# Replacements in a minibinder against iguanian interleukin-1

The starting design is a 63-residue, three-helix minibinder modelled against interleukin-1 from Iguania.

Target sequence, possibly a single domain: MEMTVEMKPKKSIAEEMADLFHEFPNPKDTVTTAELAKPWNYQIWDLSQKYLSLSNNTLVAAPKGSNSPEEVLAVVPNRGFENSSSTIFPIFMGLQDGNRVLSCIETGAQPQISIMEEGIMKLYKNVQPFKNFTFLNHPEDSQQTCSFESAAFPGWFLSTSTEPNKPIGLSRKGGAEIATFYFIKK

Starting binder sequence: MAEELTEEEKEEYLRALEEVVEEYRKKYGEPKESYYEMLAFLAASRFGKLGAFLEFYYELEKQ

The structures and outcomes here are all computed, so each change in binding is a prediction rather than a measurement.

Binder Y24 and Y28, on helix 1, lie against the target strands around I105, while K32, in the following loop, forms a salt bridge with target E106. Helix 2 lays Y35, M38, F41 and L42 across a surface that includes target I105, M116, E118, L123, F130 and F133, and its S45 hydrogen-bonds to target E118. From helix 3, L50 and Y58 reach target loop residues N126 and Q128.

## Trial 1: L to I at position 50

Replacing L with I at position 50 is predicted to be advantageous. Both side chains rest against target N126, so the contacts do not explain the gain. I50 enters the running best.

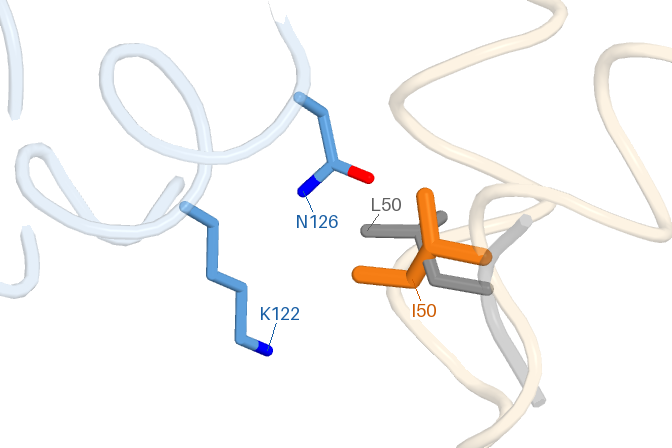
L to I at position 50 beside target K122 and N126, with the old side chain gray, the new one orange and target residues blue. In every panel, a dashed line is a polar contact in that particular model; the description keeps to bonds found in a majority of the models.

## Trial 2: S to H at position 34

S to H at position 34 is predicted to be damaging. Neither residue makes lasting contact with the target, but neighbouring binder Y35 loses its contact with target I105. The larger ring may disturb how helix 2 sits, and S34 stays.

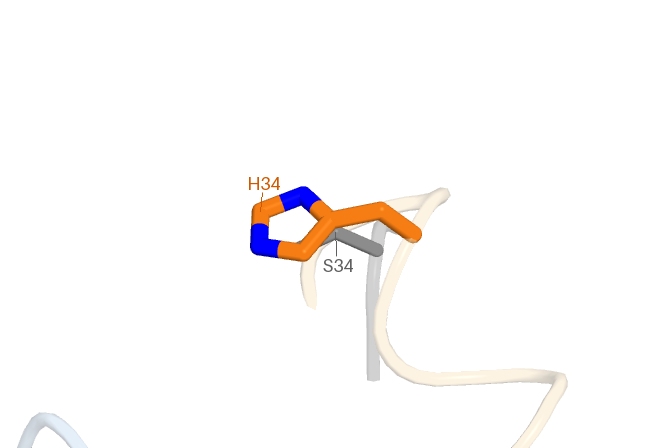
S to H at position 34, with no target residue near enough to draw.

## Trial 3: Y to F at position 24 and E to M at position 61

Together, Y to F at position 24 and E to M at position 61 are predicted to be advantageous. Without its hydroxyl, the ring at 24 still meets target I105, and position 61 has no stable target contact before or after.

Elsewhere, binder Y28 reaches target M116, and binder E37 settles against target P129 and hydrogen-bonds to the F130 backbone, although binder Y35 leaves target I105. Neither replacement can be credited alone, and both carry forward.

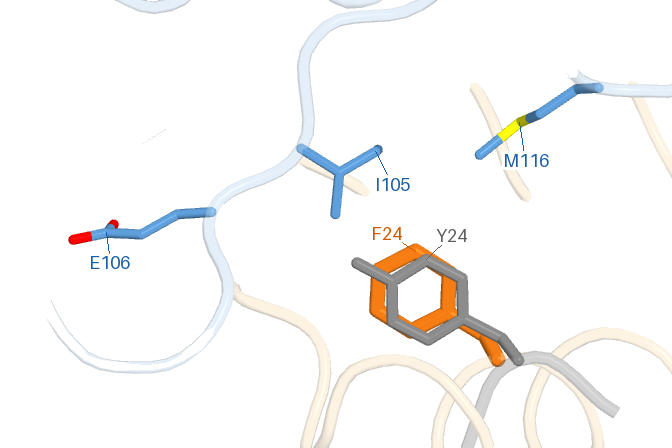
Y to F at position 24 beside target I105, E106 and M116.

## Trial 4: F to Y at position 41 and L to D at position 54

F to Y at position 41, paired with L to D at position 54, is predicted to be severely damaging. In the running best, F41 sits among target E118, K122, L123, N126 and F130, while L54 only grazes target Q128. The variant cannot be placed reliably. A hydroxyl in a partly nonpolar site or a new charge on helix 3 could be responsible, and both replacements are dropped.

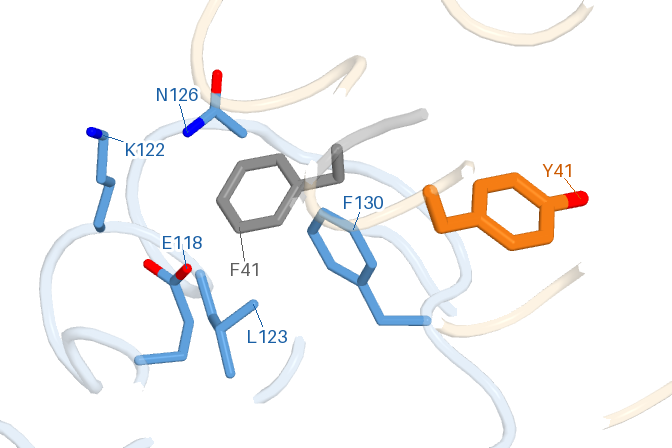
F to Y at position 41 among target E118, K122, L123, N126 and F130.

## Trial 5: L to Q at position 42

L to Q at position 42 is predicted to be tolerated, leaving binding about unchanged. Contact with target E118 gives way to a hydrogen bond with the E117 backbone, and binder Y35 regains target I105. The exchange appears even, and the running best keeps L42.

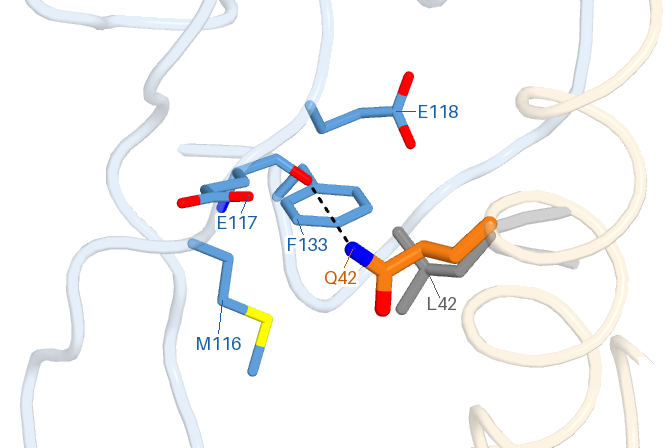
L to Q at position 42 near target M116, E117, E118 and F133.

## Trial 6: Y to S at position 35 and S to D at position 45

Combining Y to S at position 35 with S to D at position 45 is predicted to be highly damaging. The short S35 gives up tyrosine's hydrogen bond to the target E106 backbone and most of its contact with N132. Binder S45 hydrogen-bonds to target E118 and K122, whereas D45 forms a salt bridge with K122 but brings a negative charge close to E118.

The binder's K32 salt bridge and E37 hydrogen bond also disappear. Lost packing and repulsion may both contribute, and neither replacement is kept.

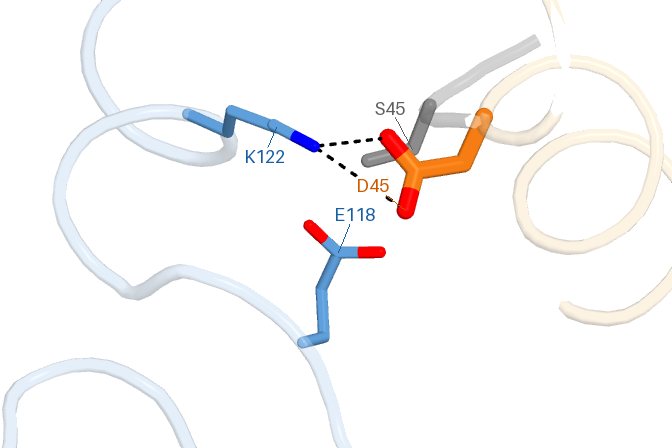
S to D at position 45 beside target E118 and K122.

## Trial 7: G to Y at position 51

G to Y at position 51 is predicted to be damaging. Where glycine only brushes target N126, tyrosine lies against it and hydrogen-bonds to the K125 backbone. However, binder E37 loses its hold on target P129 and F130, suggesting that the local gain costs a better fit elsewhere. G51 remains.

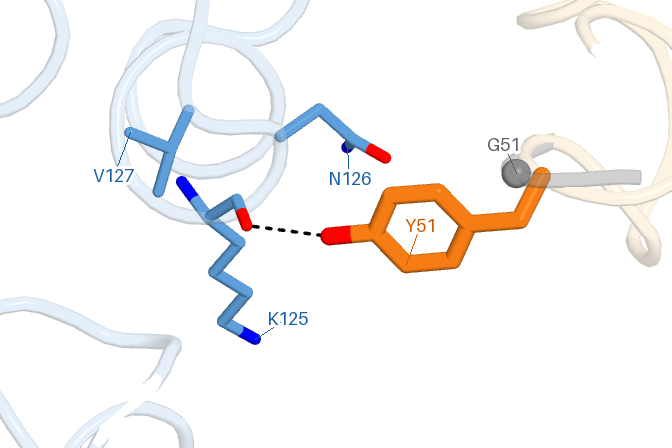
G to Y at position 51 near target K125, N126 and V127.

## Trial 8: L to D at position 17

On helix 1, L to D at position 17 is predicted to be damaging. Neither side chain engages the target steadily, yet binder E37 again parts from target P129 and F130. Aspartate is charged and suits helices poorly, so it may unsettle the binder's own fold. L17 is retained.

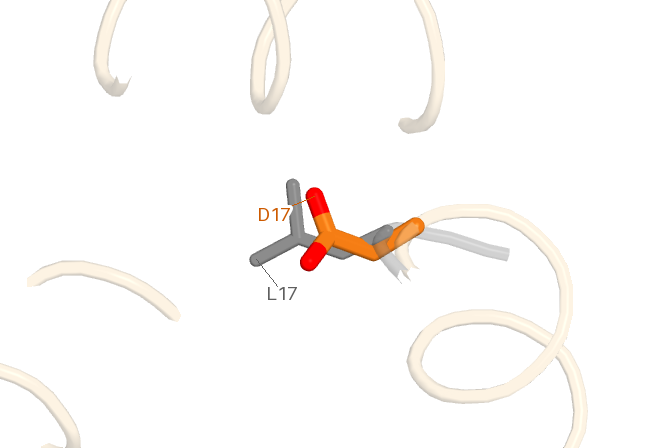
L to D at position 17, with no target residue within drawing range.

## Trial 9: F to M at position 41

The replacement of F with M at position 41 is predicted to be advantageous. Methionine keeps the contacts with target E118, K122, L123 and F130 but lets go of N126. Binder L42 now reaches target M116 and F133, and binder Y35 returns to target I105.

A flexible side chain may let helix 2 settle more closely, outweighing the hydrogen bonds lost from binder S45's side chain to target K122 and from binder Y58 to target Q128. M41 joins the running best.

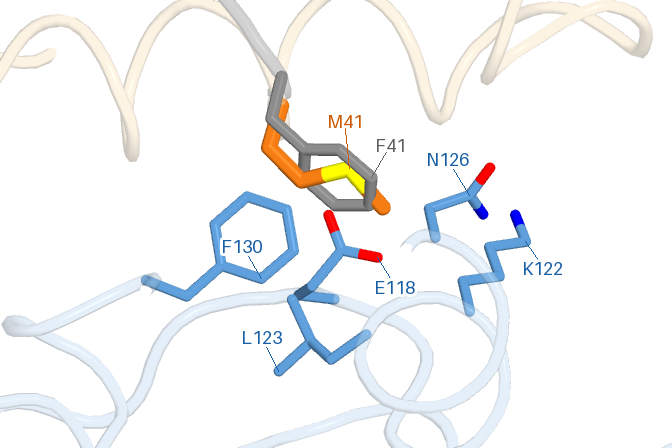
F to M at position 41 among target E118, K122, L123, N126 and F130.

## Trial 10: S to D at position 45 and I to S at position 50

S to D at position 45 with I to S at position 50 is predicted to be strongly damaging. D45 again pairs with target K122 while crowding the like-charged E118. S50 loses most of isoleucine's contact with target K122 and N126. Either change could explain the result, and both are discarded.

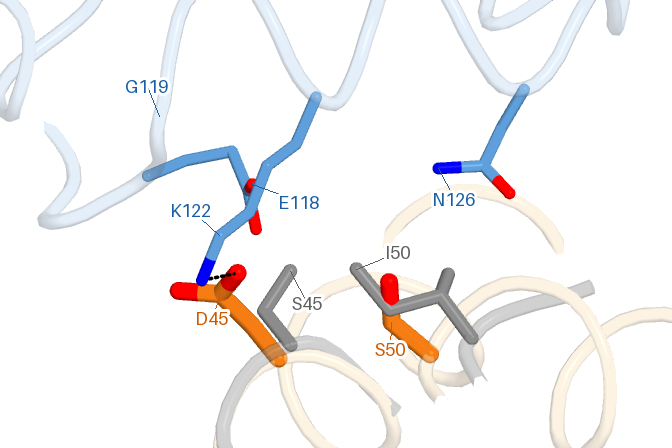
S to D at position 45 and I to S at position 50 near target E118, G119, K122 and N126.

## Trial 11: Y to V at position 28

On its own, Y to V at position 28 is predicted to be severely damaging. Tyrosine spans target I105, T107, S114 and M116 and hydrogen-bonds to S114. Valine reaches only I105 and T107, so the ring's reach, its hydroxyl or both probably matter. Y28 stays.

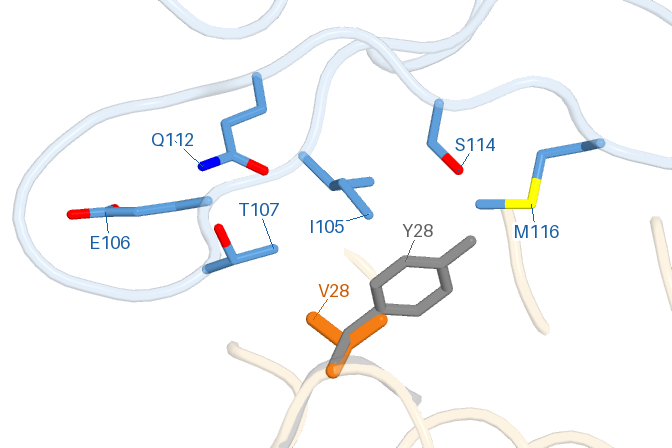
Y to V at position 28 near target I105, T107, S114 and M116.

## Trial 12: Y to F at position 35 and L to Y at position 42

Made together, Y to F at position 35 and L to Y at position 42 are predicted to be highly damaging. No dependable placement emerges, so any explanation is tentative. F35 lacks the hydroxyl that probably bonds to the target E106 backbone, and Y42 may be too bulky beside target M116, E118 and F133. Neither is adopted.

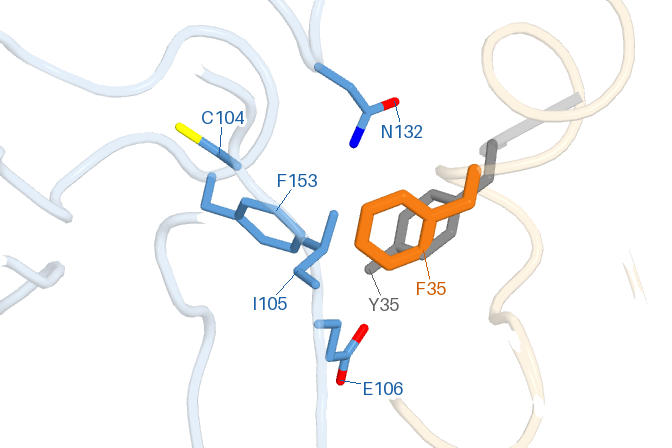
Y to F at position 35 near target I105, E106, N132 and F153.

## Trial 13: F to W at position 24 and M to L at position 41

F to W at position 24 plus M to L at position 41 is predicted to be strongly damaging. W24 extends to target M116 while binder Y28 loses its packing against target M116 and S114, as though the rings compete for space. L41 misses target K122, and binder Y35 loses target F153. The replacements' effects cannot be separated, and the running best stands.

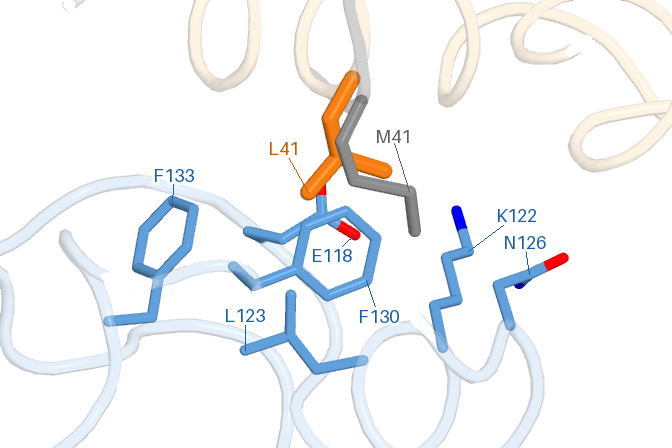
M to L at position 41 near target E118, K122, L123 and F130.

## Trial 14: L to V at position 42 and I to Q at position 50

The pairing of L to V at position 42 and I to Q at position 50 is predicted to be severely damaging. V42 loses target M116 and only skims E118 and F133, while Q50 hardly reaches target K122 and N126. Binder Y28 also leaves target M116. Looser packing is a plausible cause, and L42 and I50 remain.

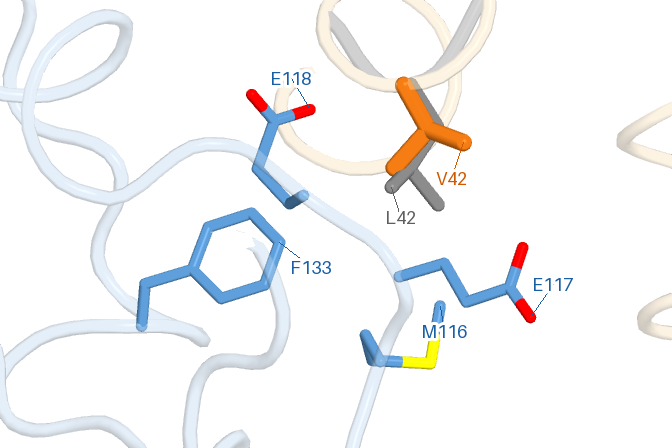
L to V at position 42 near target M116, E117, E118 and F133.

## Trial 15: Y to D at position 35

Y to D at position 35 is predicted to be highly damaging. Tyrosine fits against target I105, N132 and F153 and bonds to the E106 backbone. The variant's placement is uncertain, but a short, charged side chain probably suits this largely nonpolar site poorly. Y35 is kept.

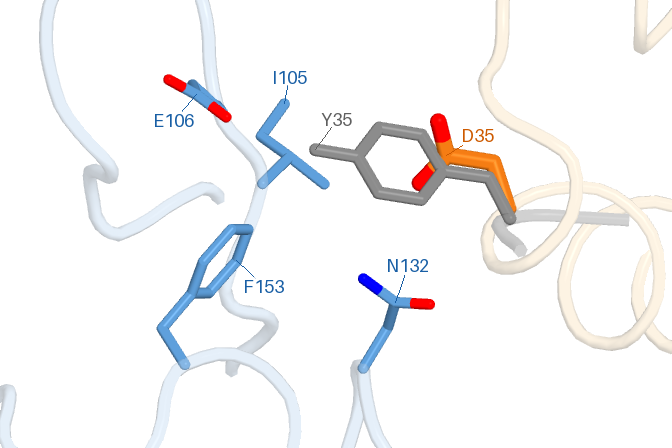
Y to D at position 35, overlaid on the earlier design's pose, near target I105, E106, N132 and F153.

## The overall best design

The best design comes from trial 9 and is predicted to bind far better than the start. It carries Y to F at position 24, F to M at position 41, L to I at position 50 and E to M at position 61.

Final binder sequence: MAEELTEEEKEEYLRALEEVVEEFRKKYGEPKESYYEMLAMLAASRFGKIGAFLEFYYELMKQ

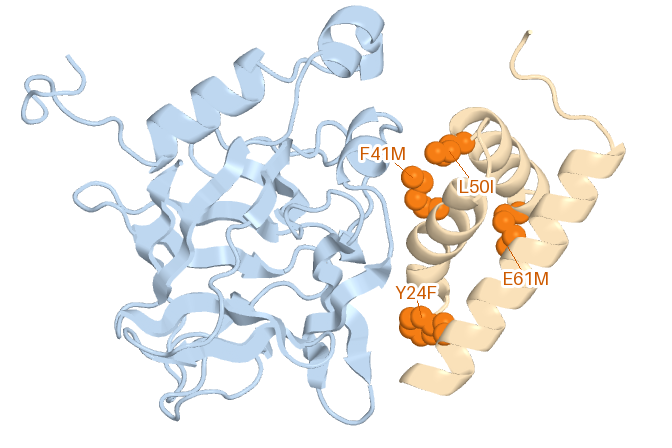
The final complex, with the target pale blue, the binder pale orange and the side chains that differ from the start as orange spheres.

## What this target wants from a binder

The predictions favor tyrosines at binder positions 28 and 35, each combining broad contact around target I105 with a hydrogen bond. They prefer flexible methionine to phenylalanine at 41, beside target L123 and F130, and isoleucine to leucine at 50. Position 42 accepts leucine or glutamine. Binder F24 and the small, neutral S45 belong to the favored design, though both positions are varied only in paired replacements. Binder K32, E37 and M38 also carry modelled contacts but go untested.

The predictions disfavor short side chains at 28 and 35, histidine at 34, tyrosine at 51, and aspartate at 17, even though it lies off the interface. Less certainly, the paired trials argue against a negative charge at 45 beside target E118 and against polar side chains at 50. Overall, they favor close nonpolar packing along helix 2, with new contacts added only where the existing fit is largely preserved.